Nanobody binding to an Oceanimonas ribosomal subunit interface protein

The nanobody covered a face of β-strands on the Oceanimonas ribosomal subunit interface protein, along with adjoining loops and part of the C-terminal tail. This surface mixed polar and charged side chains with a few exposed hydrophobic ones.

Target sequence, possibly one domain of the protein: MSIAITSHVIDITPAIRERIESRFEKLNRRQIALITPHVVIQKEGLNYQVEASAGLPGETLFAQAEDENLYAAINDLGQKLERQLTRYAEKPLAQRSQTAQPVAEQEEE

Starting nanobody: EVQLQASGGGLVQPGGSLRLSCAASGIISSIRLMSWYRQAPGKQREVVATIFRSGATPYQDSVEGRFTISRDMAKNTVYLQMNSLKPEDTAVYFCNAIALGGSVRQYWGQGTQVTVSS

Structure prediction before any mutation:
Amino acid sequence: MSIAITSHVIDITPAIRERIESRFEKLNRRQIALITPHVVIQKEGLNYQVEASAGLPGETLFAQAEDENLYAAINDLGQKLERQLTRYAEKPLAQRSQTAQPVAEQEEE
Amino acid sequence: EVQLQASGGGLVQPGGSLRLSCAASGIISSIRLMSWYRQAPGKQREVVATIFRSGATPYQDSVEGRFTISRDMAKNTVYLQMNSLKPEDTAVYFCNAIALGGSVRQYWGQGTQVTVSS
């Protein structure tokens, strides 16, 4: 999977890219298309802060993690994304495709 | 609590331009990113552009190079400049914000119609 990575603090090494890709590869096992997956790496004080977003049908998958160790932050980020995608996949299909336009005959998702 | 007000849609010919605006109000300090989504008839709502608090601006492949997302921090407003519009861009466009204040919260604005037709 090709994932766009923006870093405000470090060059993205093959090792860093591989760790990020490994976490997202686990997400792909759910067979839900991720639209424009993107990871942002920055530093807040002594911590690396990593954020990720990816489009899902009807909403955005988003997680943030911080750690002084970049790889630990990436692992935590991946765990958070996996939990969010699981919750998304467990919603009824209509809730996952909710629009802002009223669909008065259907329940709010 | 965050409220989003989207505007700027309209009818435009192919090759034309539009600029969408999304004004945020309420507890906006917790917003981590804002996005524009679109929903074409008979399709699922999909993200087209995002701006992170850090300034990063990822785009969907089909709009990259034609659309530009930006923000005005003084007005708490995010813009989507849409150039070189195609009939395939016809959709209702929605503004979205992700806030983090303990848990992840998503907020949606009302849709604004963009129609690209000759």

Numbering runs sequentially along each chain, without an antibody scheme. All structures were predicted, and every outcome came from scoring those modelled interfaces rather than from measurement. Each variant was made from the incumbent, the best design so far, and compared with it. Mutations always refer to the nanobody.

Variant 1. L100Q changed a CDR3 leucine that rested against target Q64. Predicted affinity was lower, and the starting design remained the incumbent. The glutamine only grazed target F62 and Q64, the pose shifted, and nanobody R32 lost its hydrogen bond to target Q49. Leucine's nonpolar bulk probably seated this loop better than a flexible amide did.

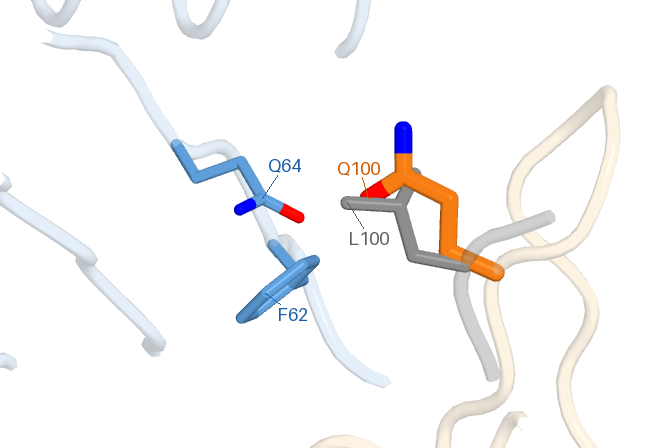
L100Q near target F62 and Q64, with the old side chain in gray, the new one in orange and target residues in blue. The close-ups each come from a single predicted structure, whose polar contacts are dashed; a bond that most other predictions lack is treated as absent in the text.

Variant 2. N96L replaced a CDR3 asparagine that just brushed target T60. The score was essentially level, and the mutation was not kept. Leucine made equally little contact, so it apparently had little surface to bury. Nanobody Y37 lost its hydrogen bond to the backbone of target T60 without evident cost.

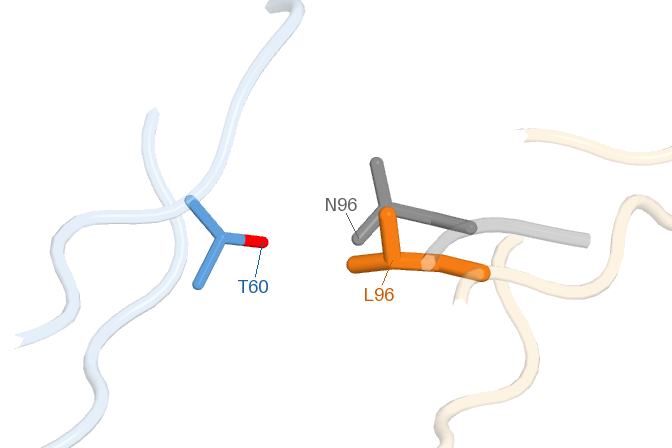
N96L beside target T60.

Variant 3. S54R altered a CDR2 serine that lay against target H8 and hydrogen-bonded to it. By the model, this variant was less likely to bind, and it was dropped. Arginine still touched target H8, hydrogen-bonded to Q42 and formed a salt bridge with E44. However, the H8 hydrogen bond disappeared, as did the one from nanobody R32 to target Q49. An exposed salt bridge competes with water and may not have repaid those losses.

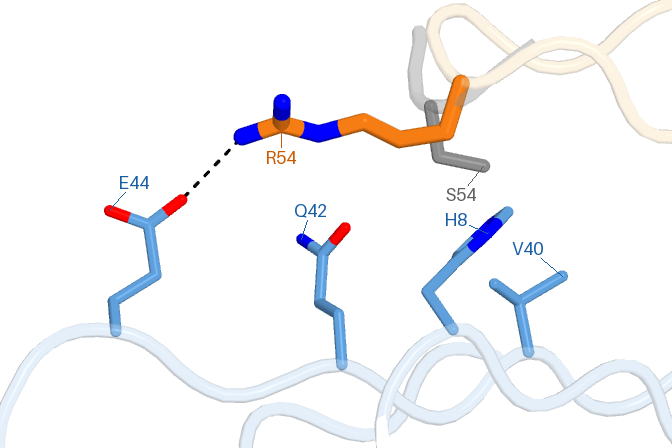
S54R with target H8, V40, Q42 and E44.

Variant 4. R32L replaced the CDR1 arginine that formed a salt bridge with target E51, hydrogen-bonded to Q49 and leaned on F62. Predicted affinity was far lower, and the incumbent stood. The model could not place the nanobody reliably, leaving no new contacts to interpret. Leucine offers neither charge nor side-chain hydrogen bonds, which suggests that arginine's polar end helped fix the binding position.

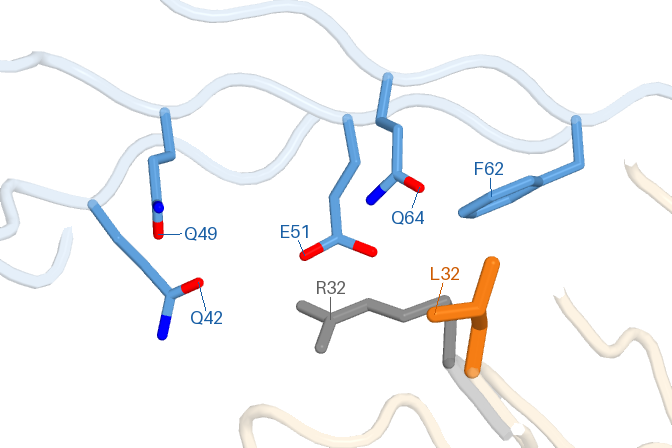
R32L with target Q42, Q49, E51, F62 and Q64.

Variant 5. I98M changed a CDR3 isoleucine nestled against target T60 and F62. The result was inferior by the score and was set aside. Methionine reached target F62 but not T60, while nanobody Q106 lost its packing against target T60 and nanobody R45 left target T99. A compact, β-branched side chain may fit here better than a long, flexible one.

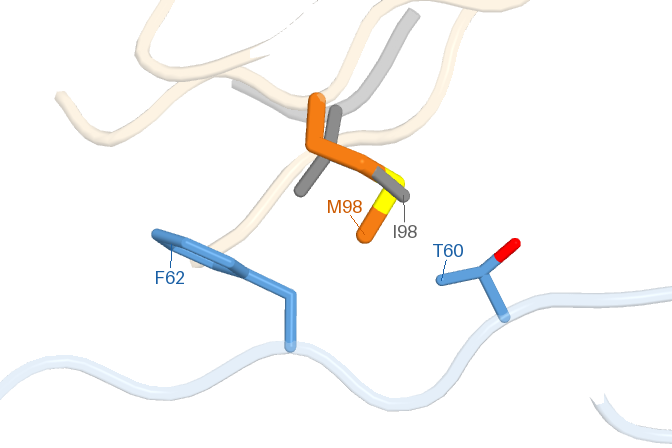
I98M next to target T60 and F62.

Variant 6. F52L replaced the CDR2 ring that covered target V40, E51 and S53. The mutation was expected to hurt greatly and was not retained. Leucine made only glancing contact with target H38, V40 and S53. Nanobody R32 and S54 lost their hydrogen bonds to target Q49 and H8, respectively. Hydrophobicity alone seemed insufficient, with a broad ring probably needed to span the strands.

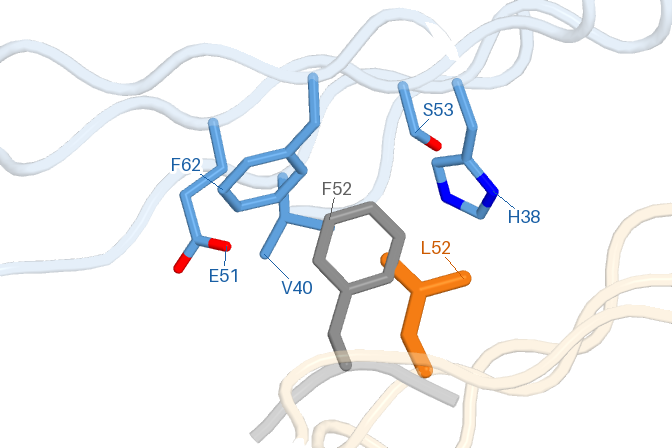
F52L over target H38, V40, E51, S53 and F62.

Variant 7. R32K+S54Y+L100F changed the arginine engaging target Q49, E51 and F62, the serine at target H8, and the leucine at target Q64. By the model, this combination was much less likely to bind, and the incumbent stayed. No dependable pose emerged. Lysine keeps the charge but has less hydrogen-bonding reach than arginine, and either new ring could have crowded the interface. The individual effects could not be separated.

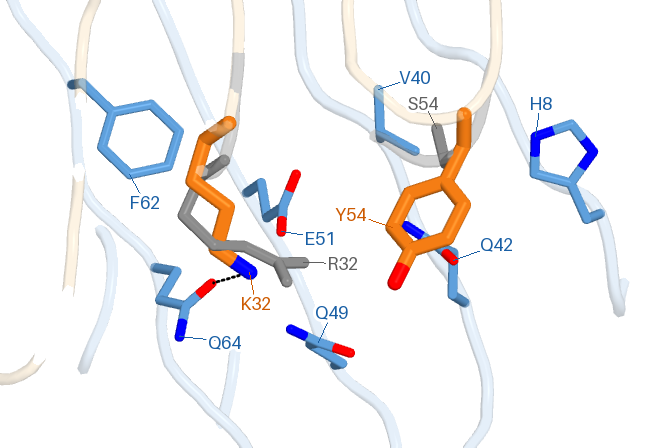
R32K and S54Y with target residues including H8, Q49, E51 and F62.

Variant 8. T57I changed a CDR2 threonine with no consistent target contact. Predicted affinity was about the same, so threonine stayed. Isoleucine also failed to engage the target, which likely explains the indifference. Nanobody W108 gained contact with target G58 and E59, to no clear benefit.

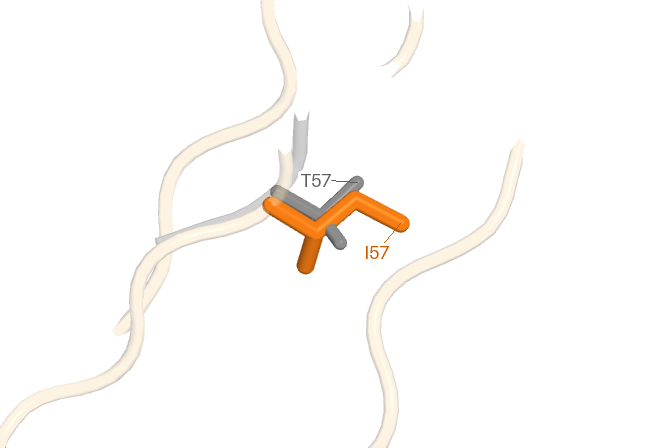
T57I, with no target residue near enough to be drawn.

Variant 9. P58T replaced a CDR2 proline that sat against target H38. This variant was superior by the score and became the incumbent. Threonine kept the same contact, and nanobody R45 lost its packing against target T99, so the contacts did not explain the gain. Releasing proline's backbone constraint may have let the segment settle more comfortably.

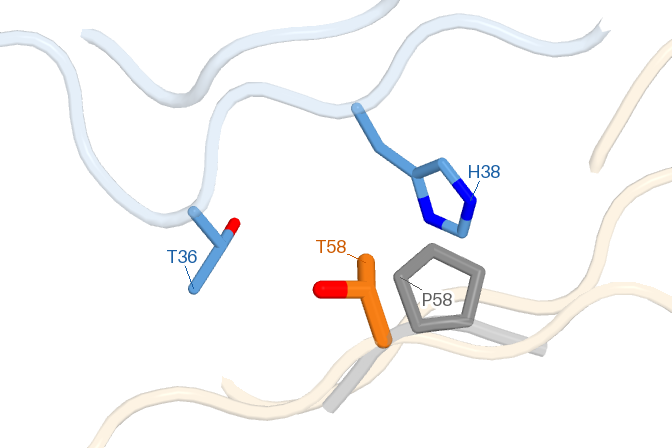
P58T near target T36 and H38.

Variant 10. T58N changed the newly introduced threonine, which also rested on target H38. Predicted affinity was higher, making this the new incumbent. Asparagine preserved the packing and hydrogen-bonded to target T36 and H38, while nanobody S54 came into contact with target Q42. An amide can both donate and accept hydrogen bonds, which probably suited this polar patch.

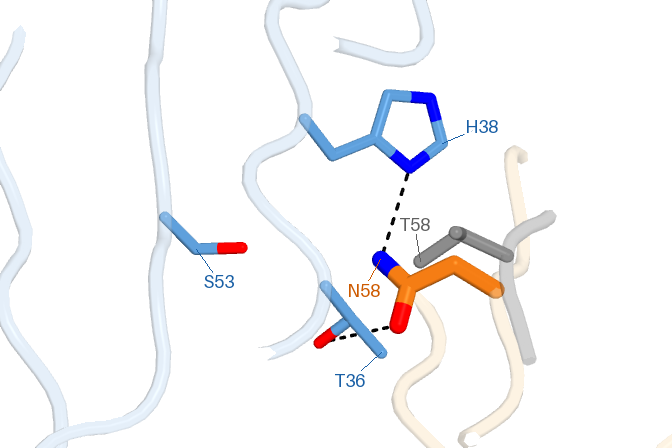
T58N with target T36, H38 and S53.

Variant 11. R32L+F52H+N58T replaced the arginine at target Q49, E51 and F62, the ring over target H38, V40 and S53, and the asparagine bonded to target T36 and H38. The variant was far inferior by the score and was discarded. In a shifted pose, leucine lay against target F62 and Q64, histidine hydrogen-bonded to target H38, E51 and S53, and threonine merely packed against H38. R32L had already been unfavorable alone, and N58T undid the previous gain, so histidine's own effect remained unknown.

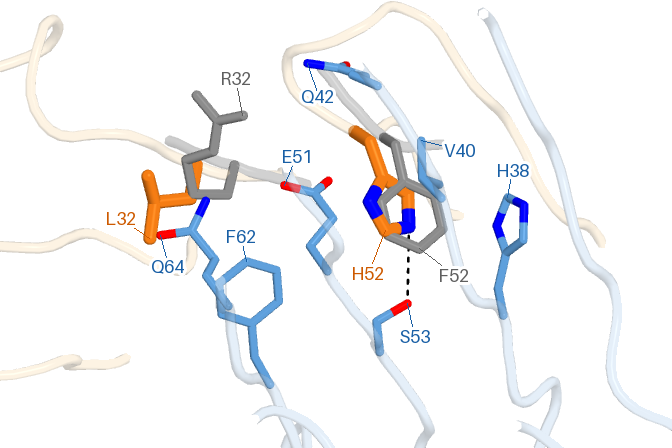
F52H and R32L with target residues including H38, E51, S53, F62 and Q64.

Variant 12. Y59K+I98V+R105T changed a CDR2 tyrosine that skimmed target T36, the isoleucine against target T60 and F62, and a CDR3 arginine with no stable contact. By the model, the variant was more likely to bind, and all three mutations entered the incumbent. Lysine still only skimmed target T36, valine kept isoleucine's contacts, and threonine lightly touched target A104, E105 and Q106. Nanobody N96 gained a hydrogen bond to target T60, and nanobody V47 met target G55. The nanobody may have seated more closely, but no single mutation could be credited.

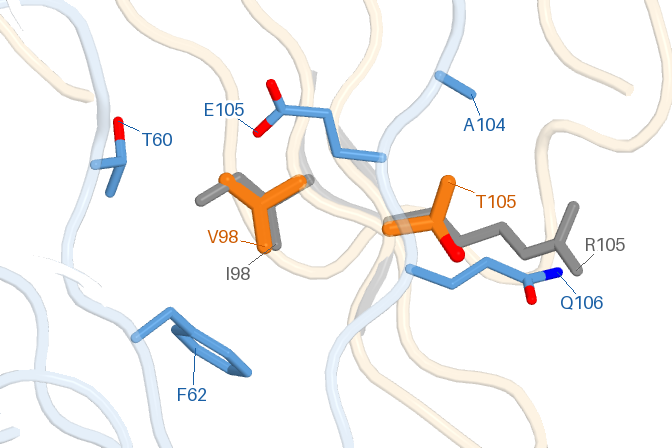
I98V and R105T with target T60, F62, A104, E105 and Q106.

Variant 13. Y107W enlarged a CDR3 tyrosine that leaned on target A104 in the tail. It was expected neither to help nor to hurt and was not adopted. Tryptophan made no lasting target contact, suggesting that tyrosine's packing had contributed little.

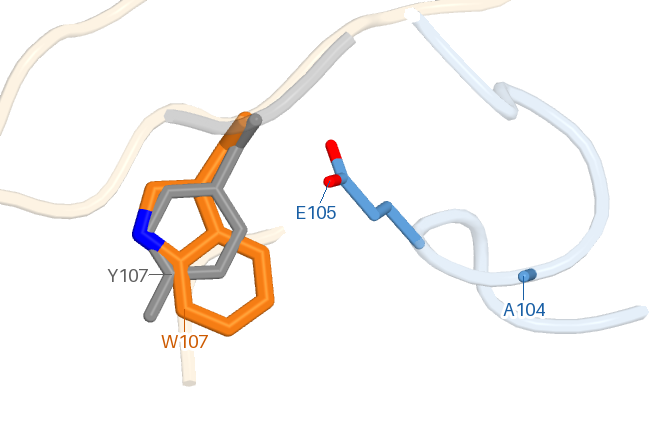
Y107W near target A104 and E105.

Variant 14. T57Q changed the CDR2 threonine that by now grazed target H38. The score hardly moved, and the incumbent was retained. Glutamine likewise only grazed it, and nanobody N58 lost its packing against that histidine. As with isoleucine earlier, the side chain seemed too peripheral to matter.

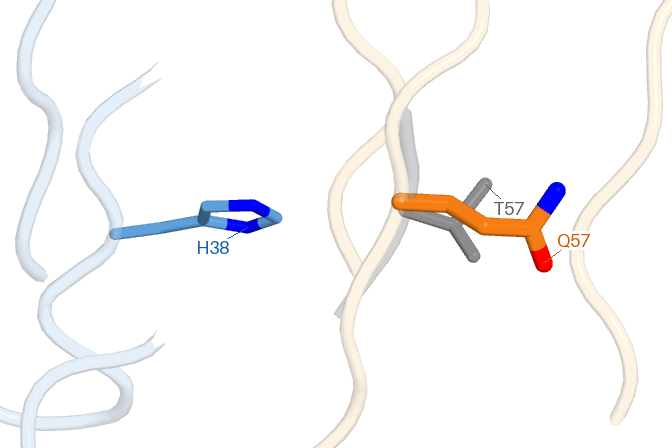
T57Q beside target H38.

Variant 15. A56F put a ring in place of a CDR2 alanine touching target T6. Predicted affinity was effectively unchanged, and alanine stayed. Phenylalanine spread over target T6, S7, H8 and V40. Nanobody S54 lost its packing and side-chain hydrogen bond with target H8, bonding through the backbone instead. The added coverage may simply have offset what was displaced.

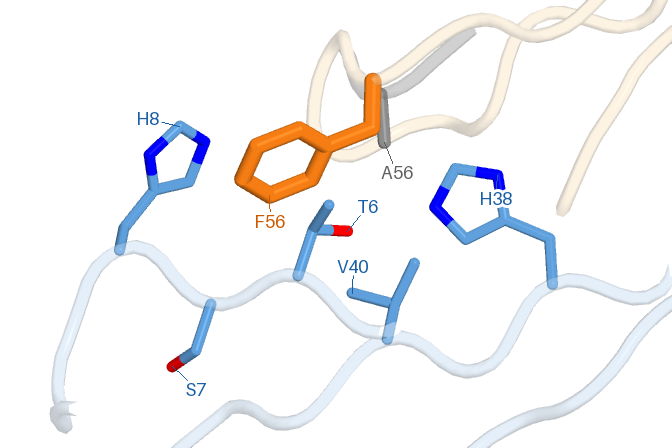
A56F with target T6, S7, H8, H38 and V40.

Variant 16. Y107S shortened the tyrosine resting on target A104. By the model, binding was about as likely as before, and the incumbent held. Serine had no consistent target contact, while nanobody Q44 picked up packing against target P57. With both larger and smaller replacements tolerated, this side chain appeared to carry little of the interface.

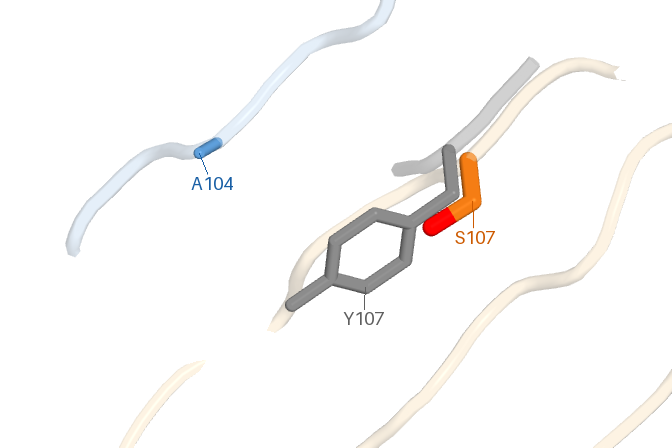
Y107S near target A104.

Variant 17. L33R+F52M+T105Q changed the CDR1 leucine on target F62, the ring over target H38, V40 and S53, and the threonine brushing target A104, E105 and Q106. Together they were expected to hurt severely, and they were not kept. The nanobody adopted a different pose. Arginine formed a salt bridge with target E51 and hydrogen-bonded to S53, methionine lay on target V40 and Q42, and glutamine grazed target T60. Losing the ring or the leucine's hydrophobic contact could have unseated the nanobody, though neither cause was isolated.

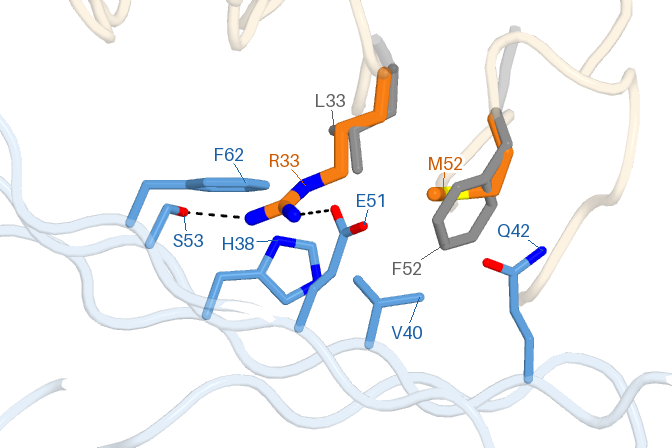
L33R and F52M with target H38, V40, Q42, E51, S53 and F62, the old binder overlaid on the new pose.

The best design overall was variant 12, which differed from the start by P58N+Y59K+I98V+R105T. It was far superior to the starting nanobody by the score, and its interface was predicted with confidence.

Final nanobody: EVQLQASGGGLVQPGGSLRLSCAASGIISSIRLMSWYRQAPGKQREVVATIFRSGATNKQDSVEGRFTISRDMAKNTVYLQMNSLKPEDTAVYFCNAVALGGSVTQYWGQGTQVTVSS

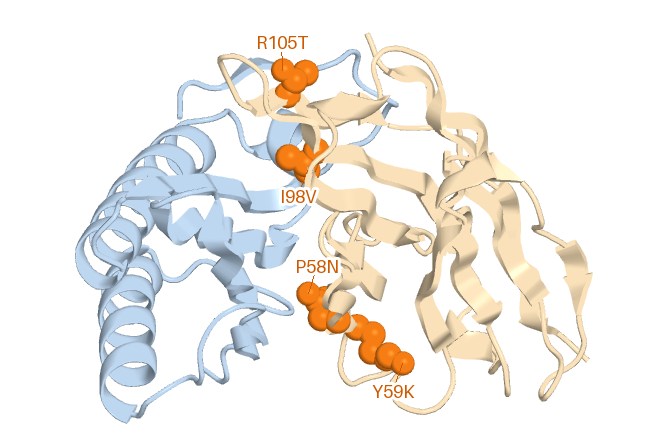
The whole final complex, with the target in pale blue, the nanobody in pale orange and side chains that differ from the start as orange spheres.

The predictions favored a binder with arginine at position 32 to pair with target E51, and phenylalanine at 52 to cover target H38, V40 and S53. At the polar margins, they favored asparagine at 58 for target T36 and H38, and a small serine at 54 for target H8. Target T60 and F62 suited a β-branched isoleucine or valine at binder position 98, and target Q64 suited leucine at 100. Binder L33, Y37, V104 and Q106 also lined the patch from target E59 to F62, although none was tested alone. Positions 56, 57, 96 and 107 tolerated the substitutions tried without benefit. The predictions argued against removing the arginine at 32 or the ring at 52, and against arginine at 54, methionine at 98 and glutamine at 100. New contacts offered no predicted advantage when they came at the expense of these established ones.